Minibinder variants against Csx14

A methionine on a helix of Csx14, an archaeal CRISPR-associated protein, marked the site examined here. From it, a largely hydrophobic surface ran past a lysine and across strands to the leucine that ends the chain.

Target sequence: MTYLIACLSTGKGTWGHVSRLIKSEDWEKVFLITNEFGKERFSPDKDTRLVLVPNKLHINKMVELIKEQLKNQIDDTQVAVNFVSGTGKEHMALVSALLKMGLALRFVYMDDDKWIEL

Starting binder, 65 residues in three helices: HLEFFEDFTEKDLKNFDRFYKRSMRRLKKRLKKTTSKKIRALILMAMSFLNYLYDMMLEYRRLNS

Backbone model:
């Protein structure tokens, strides 16, 4: 019963990796850090939630939006995170938000056969 | 980029320090055991990201001590 959080905002070449990762396991829920572009182009299923972070925000605002949208959504002390897609600024904001929420982060990536934890 | 730590309380900074140290210890152990070039590259990328964040935290703490 693991929650997965990934970014899906830029670099469409990496969206395949994120999509395969989502499909590779019965995640409790999946949260996708995305923007207006990604919101219009990705159709989440019922176990996937979009966390909308508009472009061009100061990093502290990005952290607040992520925390607000994840509030009370994660019933665990840790989360699986994937950083293959998205910007460095989005990754930094996500790490900050999750740590401020008191969560441990597990790095997960898609191997050709199945997902792995680093 | 140092603004990343502006809203961190002292508790947040301690939690980040613990997260960094535990994550790096685990990643270094995995790096020694893996024979996959793909997995090795992923581990090194994760470690590089963590080191970048940690170096920023040290700089932030130095400037605000």
């Amino acid at each position: 019963m693991t929650y997965l959080i990934a970014c899906l905002s830029t670099g469409k070449g990496t969206w395949g990796h994120v999509s395969r990762l989502i499909k590779s396991e019965d995640w409790e829920k999946v949260f996708l850090i995305t923007n207006e572009f990604g919101k219009e182009r990705f159709s989440p299923d019922k176990d996937t939630r979009l966390v909308l972070v508009p472009n061009k925000l100061h990093i502290n605002k990005m952290v607040e939006l992520i925390k607000e949208q994840l509030k009370n959504q994660i019933d665990d002390t840790q989360v699986a995170v994937n950083f293959v897609s998205g910007t460095g600024k989005e990754h930094m904001a996500l790490v900050s938000a999750l740590l401020k929420m008191g969560l441990a982060l597990r790095f997960v990536y898609m191997d050709d056969d199945k997902w792995i934890e680093l | 980029h140092l603004e990343f730590f502006e809203d961190f309380t002292e508790k947040d900074l301690k939690n980040f320090d613990r997260f960094y140290k535990r994550s790096m210890r685990r990643l270094k152990k995995r790096l020694k055991k893996t024979t996959s070039k793909k997995i090795r590259a992923l581990i090194l990328m994760a470690m590089s990201f963590l080191n970048y964040l940690y170096d920023m935290m040290l700089e932030y703490r130095r400037l605000n001590s």

All structures and binding outcomes described here were predicted by computation, and none was measured.

In the starting model, binder F4, L53 and M56 surrounded that methionine, target M92. Binder F8 and D12 met target K100, while the second and third binder helices covered target L99, F107 and L118. Each round made substitutions in the baseline, the best design up to that point.

Round 1 made D12E and R26L in the binder's second helix. D12 had formed a salt bridge with target K100, and R26 had paired with target E117 and hydrogen-bonded to the L118 backbone. Predicted affinity was essentially unchanged, and the starting design remained the baseline. E12 preserved the salt bridge, while L26 made no lasting contact. The arginine's bonds may have been worth little, unless the glutamate offset their loss.

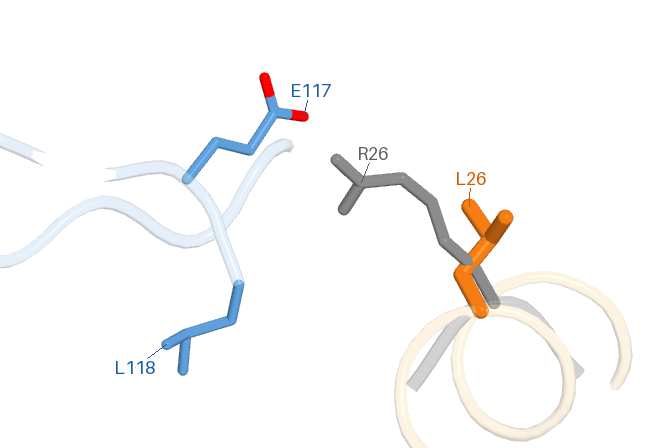
Binder R26L is shown beside target E117 and L118, with the old side chain gray, the new one orange and target residues blue. Each close-up shows one of several predicted models, with close polar atoms joined by dashes; the text follows the consensus of the predictions, so the two can differ.

Round 2 tried D7Q in the first helix, where the aspartate had bonded to target K100 through a backbone interaction and lain near the like-charged target E64. The variant scored level with the baseline and was set aside. Glutamine kept the hydrogen bond and removed the charge, which suggested that any repulsion had been minor.

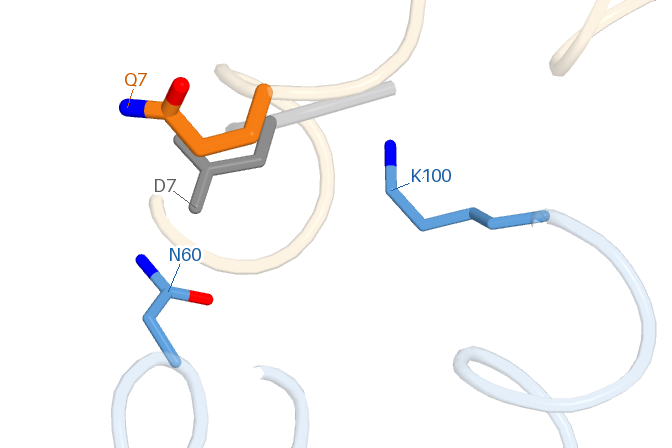
Binder D7Q is shown with target N60 and K100.

Round 3 combined F19Y, L27V, I39V and A46L. Binder F19 had rested on target L99, L105 and F107, L27 on target L118, and I39 on target I116, while A46 had only grazed L118. Predicted affinity decreased, and none was kept. Y19 exchanged target F107 for A104 and hydrogen-bonded to the L105 backbone. Both valines retained their positions' partners, and L46 reached target F107 and L118. The added contacts did not explain the decline, and no single substitution could be blamed.

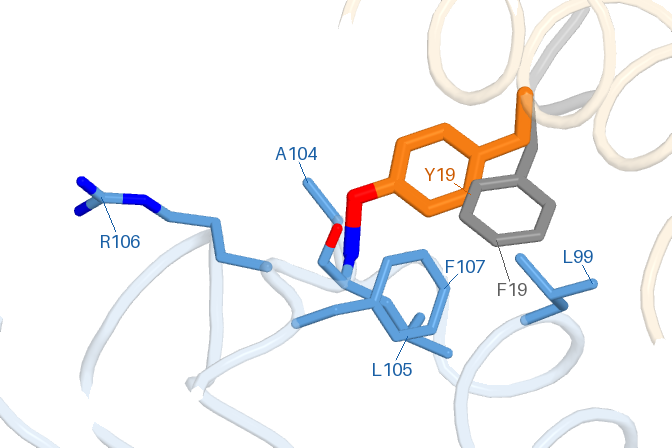
Binder F19Y is shown among target L99, A104, L105, R106 and F107.

Round 4 introduced F4Y, R26H, R30W and L50Y. Binder F4 had sat against target I59, M92 and S96, both arginines had engaged target E117 and L118, and L50 had touched target F107. The variant scored far below the baseline and was dropped. It could not be placed reliably on the target, so its contacts were unknown. Forcing tyrosine hydroxyls into hydrophobic packing was one possible cause.

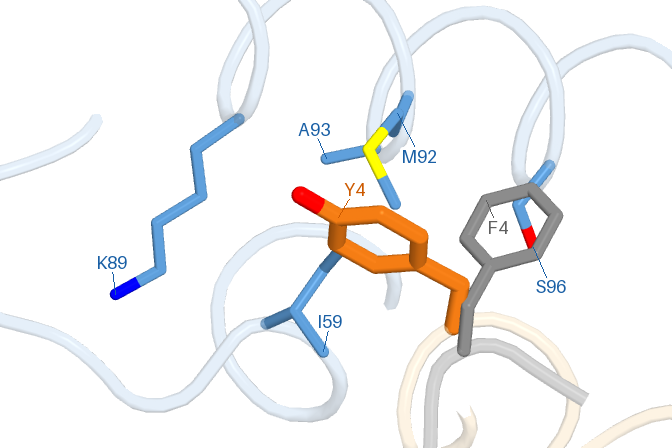
Binder F4Y, with the variant laid onto the earlier design's pose, is shown near target I59, K89, M92, A93 and S96.

Round 5 paired R30K in the second helix with L53M in the third. R30 had hydrogen-bonded to the backbone of target E117 and leaned on L118, and L53 had touched target M92. The pair was predicted to stabilize the complex and entered the baseline. K30 reproduced the arginine's contacts, M53 reached target V95 as well as M92, and binder Y52 also settled against M92. The longer, flexible methionine plausibly fitted this hydrophobic patch more closely, though neither substitution was tested alone.

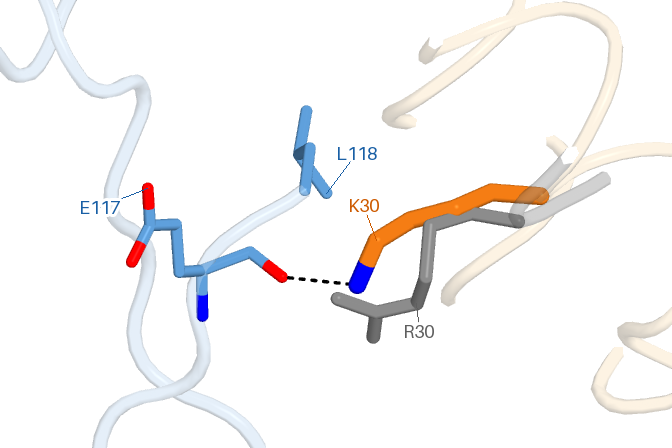
Binder R30K is shown next to target E117 and L118.

Round 6 tested F19Y by itself, adding a hydroxyl to the ring that lay on target L99, L105 and F107. Predicted affinity decreased sharply, so phenylalanine stayed. As in round 3, the tyrosine gained target A104 and a hydrogen bond to the L105 backbone but left F107. Accommodating a hydroxyl at the tip of a rigid ring probably shifted the ring, at a cost the bond did not repay.

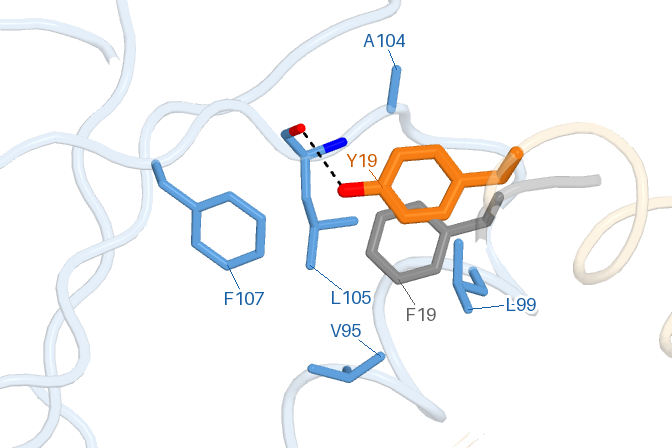
Binder F19Y is shown with target V95, L99, A104, L105 and F107.

Round 7 made F8S and I39T. F8, in the loop after the binder's first helix, had covered target S96 and K100, and I39 in the third helix had touched target D111 and I116. The result was inferior by the score and was discarded. S8 scarcely reached K100, and binder D7 lost its bond to that lysine, while T39 kept I116 and hydrogen-bonded to D111. Losing the ring against the lysine's aliphatic stem seemed a likely cost, although the threonine may have contributed.

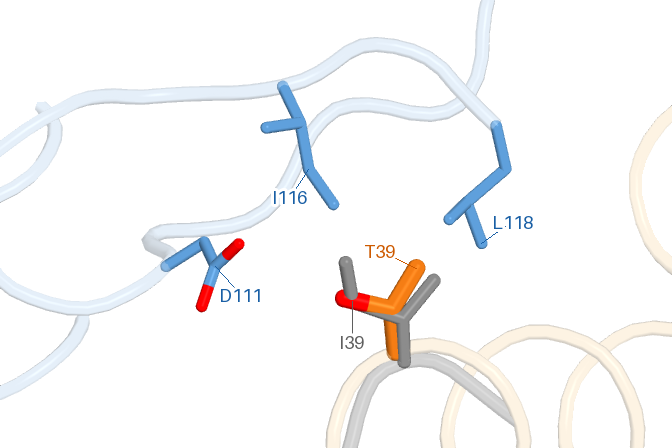
Binder I39T is shown near target D111, I116 and L118.

Round 8 made the single substitution F4I, replacing the first-helix ring that met target I59, M92 and S96. Predicted affinity increased greatly, and the variant became the baseline. I4 held those partners and added target V63, and binder H1 came to rest on target I59, K89 and M92. A compact, branched side chain apparently suited this space between target helices, letting the binder's N-terminus lie closer.

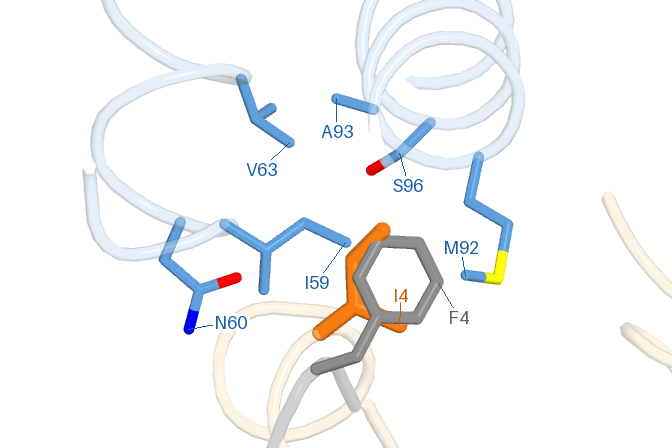
Binder F4I is shown among target I59, N60, V63, M92, A93 and S96.

Round 9 brought together F8N, D12L, R26K and L27K. Binder F8 and D12 had held target K100 by packing and charge, respectively, while R26 had paired with target E117 and L27 had lain on target L118. The set was predicted to destabilize the complex severely and was not kept. No dependable binding arrangement emerged. Stripping both kinds of contact from K100 while placing a charge against L118 may have weakened separate parts of the interface at once.

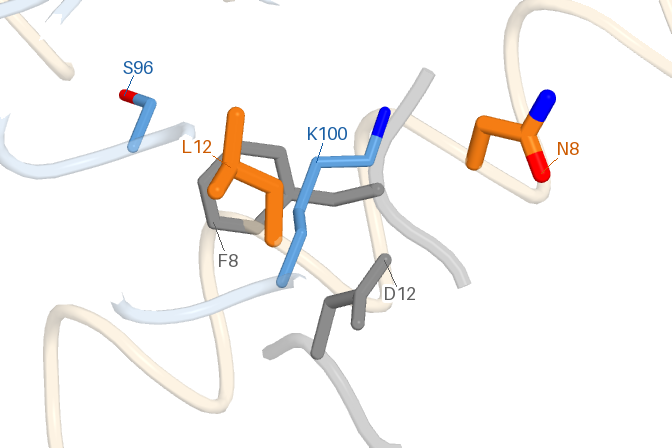
Binder D12L and F8N are shown with target S96 and K100.

Round 10 combined F8N with F49T, L50Y and Y52M in the third helix. F8 had touched target S96 and K100, and F49 had nestled among target F83, H91, M92 and V95. Binder L50 and Y52 had met target F107 and M92, respectively. This variant was far inferior by the score, leaving the baseline in place, and its position on the target was too uncertain to interpret. Replacing large rings with small polar groups probably removed much hydrophobic burial, but the individual effects could not be separated.

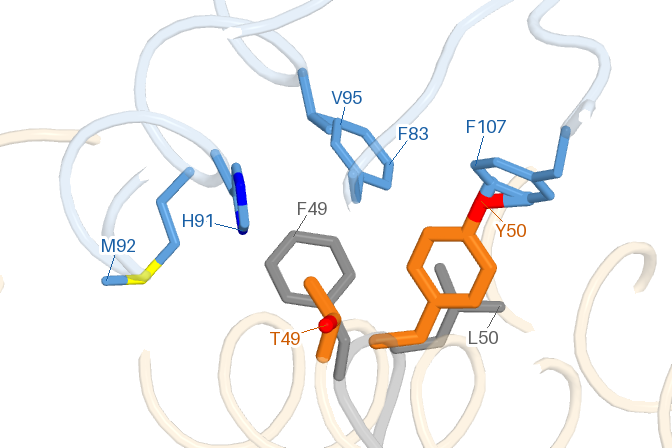
Binder F49T and L50Y are shown with target F83, H91, M92, V95 and F107.

Round 11 tried F19Q, again altering the ring on target L99, L105 and F107. Predicted affinity held about steady, and the substitution was not adopted in this round. Q19 touched target L99 and A104, while binder I43 and A46 picked up target L118 and F107, respectively. The position evidently did not require an aromatic ring, and flexible glutamine could perhaps adjust where tyrosine could not.

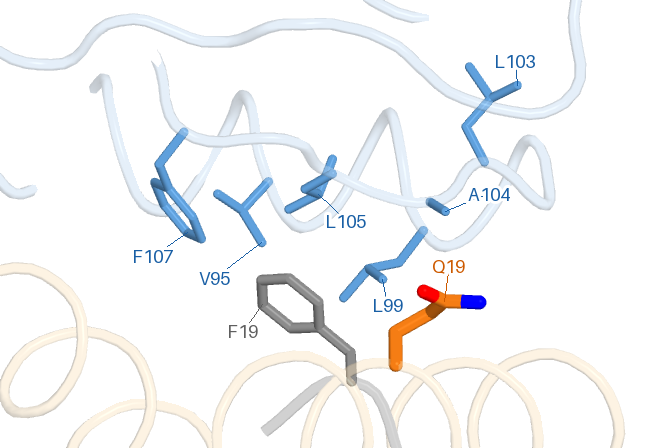
Binder F19Q is shown among target V95, L99, L103, A104, L105 and F107.

Round 12 made E3T, D12Q, I39Q and L50F. Binder E3 had lain against target H58 and I59, with a backbone hydrogen bond to N60. D12 had paired with target K100, I39 had touched target D111 and I116, and L50 had met target F107. The combination scored far below the baseline and was dropped. T3 kept only the N60 bond, Q12 touched K100 without a salt bridge, and binder D7 lost its K100 bond. Q39 and F50 retained their positions' partners, so the losses around H58 and K100 offered the more visible explanation, though an unproven one.

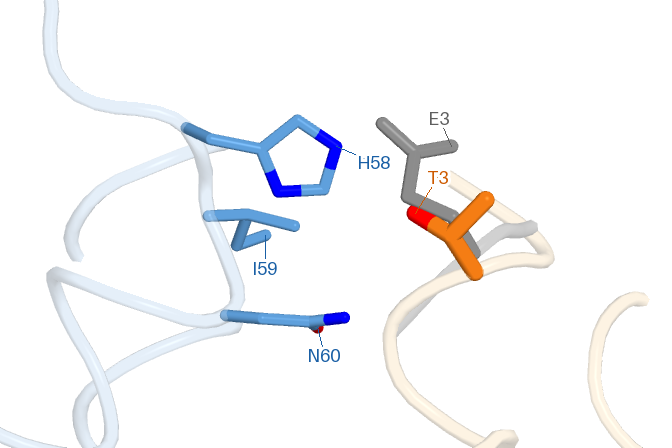
Binder E3T is shown beside target H58, I59 and N60.

Round 13 tested R22I at a second-helix position with no persistent target contact. The complex was predicted to be about as stable as before, and the baseline stood. Isoleucine made no steady contact either, as expected for a position outside the interface.

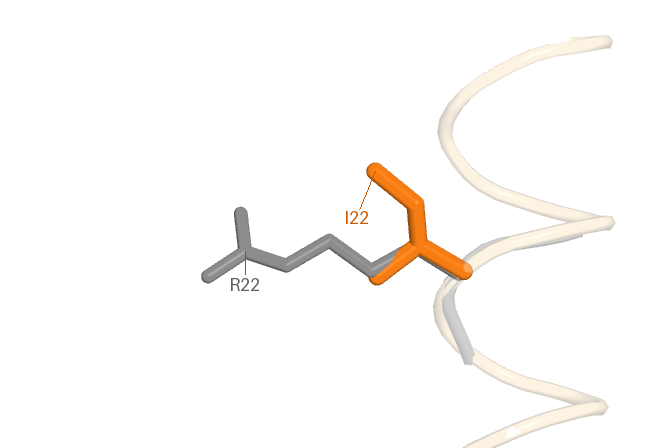
Binder R22I is shown with no target residue close enough to be drawn.

Round 14 joined F19Q and R22I to L27F and A46N. F19 had rested on target L99, L105 and F107, and R22 had stood clear. L27 had touched target L118, which A46 only brushed. The variant was superior by the score, and all four substitutions were carried forward. F27 spanned target F107 and L118, N46 hydrogen-bonded to target Y109 and lay against it and L118, and Q19 bonded to the target L105 backbone. Since F19Q and R22I had each been neutral alone, the gain probably came from the larger ring at 27, the amide at 46, or their interplay with Q19.

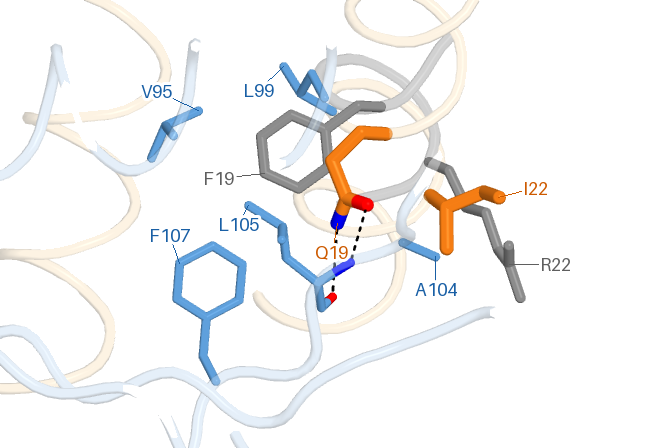
Binder F19Q and R22I are shown with target V95, L99, A104, L105 and F107.

Round 15 made Q19N, shortening the amide that touched target L99 and L105 and bonded to the latter's backbone. It scored about even with the baseline, so glutamine remained. N19 bonded to the backbones of target L103 and L105, and binder N15 engaged target L99 and G102, but binder R26 lost its bond to target L118. Either amide seemed able to satisfy the target backbone here.

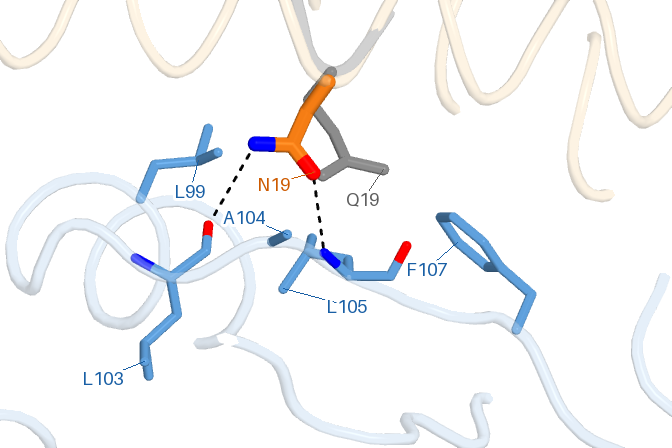
Binder Q19N is shown near target L99, L103, A104, L105 and F107.

Round 16 paired E3D with F8E. E3 had contacted target H58, I59 and N60, and F8 had covered target S96 and K100. These substitutions were predicted to destabilize the complex and were left out. D3 engaged only H58, E8 touched K100 without forming a salt bridge, and binder H1 lost its packing on target I59, K89 and M92. The shorter acid, the missing ring or both may have loosened the binder's N-terminal end.

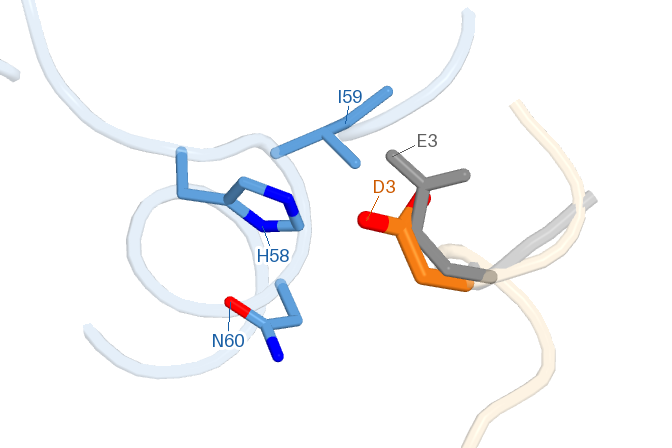
Binder E3D is shown next to target H58, I59 and N60.

Round 17 introduced R26N and K30W. Both old residues had engaged target E117 and L118, with R26 supplying the salt bridge. Predicted affinity hardly moved, and neither was retained. N26 fell almost out of reach, whereas W30 spread over target I116, E117 and L118. Elsewhere, binder D7 and D12 lost their polar bonds to target K100. The broad indole may have compensated for the lost polar contacts.

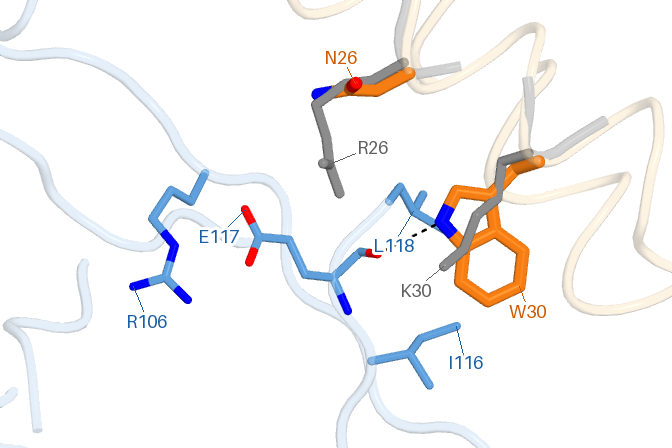
Binder K30W and R26N are shown with target R106, I116, E117 and L118.

Round 18 made N15V and K30N in the second helix. N15 had skimmed target L99 and G102, and K30 had bonded to the target E117 backbone while leaning on L118. The variant was neither superior nor inferior by the score, and the baseline was kept. V15 settled on L99 and N30 bonded to the L118 backbone, while binder D7 and D12 again lost their polar bonds to target K100 and binder L50 left target F107. Both substituted positions appeared tolerant, although opposing effects could have cancelled.

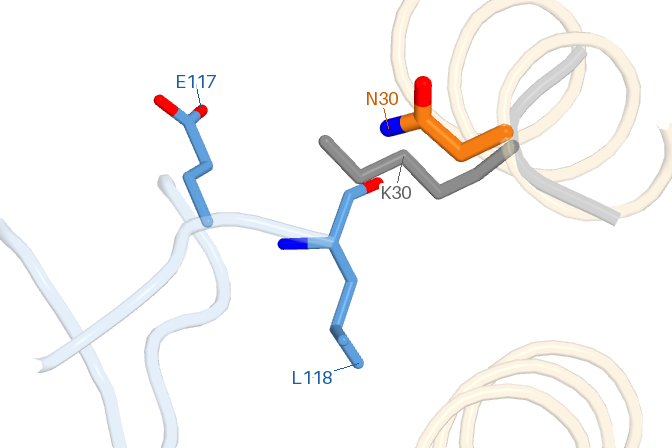
Binder K30N is shown beside target E117 and L118.

The best design overall was that of round 14, carrying F4I, F19Q, R22I, L27F, R30K, A46N and L53M. It scored far above the start, and its interface was predicted with confidence.

Final sequence: HLEIFEDFTEKDLKNFDRQYKISMRRFKKKLKKTTSKKIRALILMNMSFLNYMYDMMLEYRRLNS

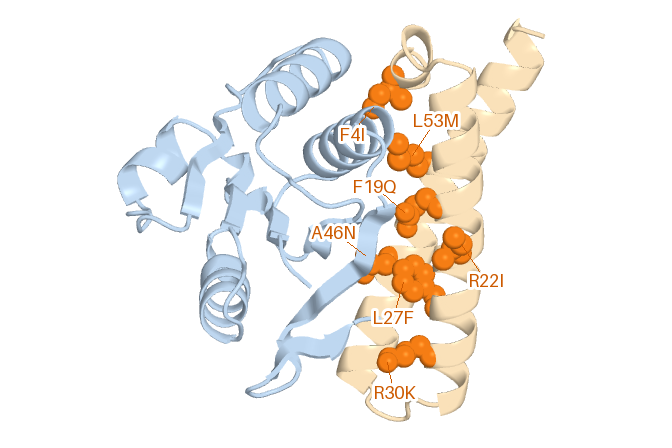
The whole final complex is shown with the target pale blue, the binder pale orange and the side chains that differ from the start as orange spheres.

The predictions favored close hydrophobic packing around target M92. The clearest preference was for isoleucine over phenylalanine at binder position 4, the only gain traced to a single substitution. Binder F49, M53 and M56 completed that patch, with E3 alongside target H58 and I59. At target K100, they favored binder F8 with an acid at position 12, although the salt bridge sometimes lapsed without a net penalty. Over the target strands, the preferred combination was an aromatic ring at binder position 27, asparagine at 46 facing target Y109, and a flexible amide at 19, with aliphatic residues retained at 39 and 50. Binder positions 15, 22, 26 and 30 accepted quite different side chains.

The firmest thing to avoid, by these predictions, was tyrosine at binder position 19. Polar replacements for F8, shorter residues for E3, threonine for F49, aromatic rings for L50 and replacements for I39 all appeared only in lower-scoring variants, but always alongside other substitutions, so the case against each was less direct.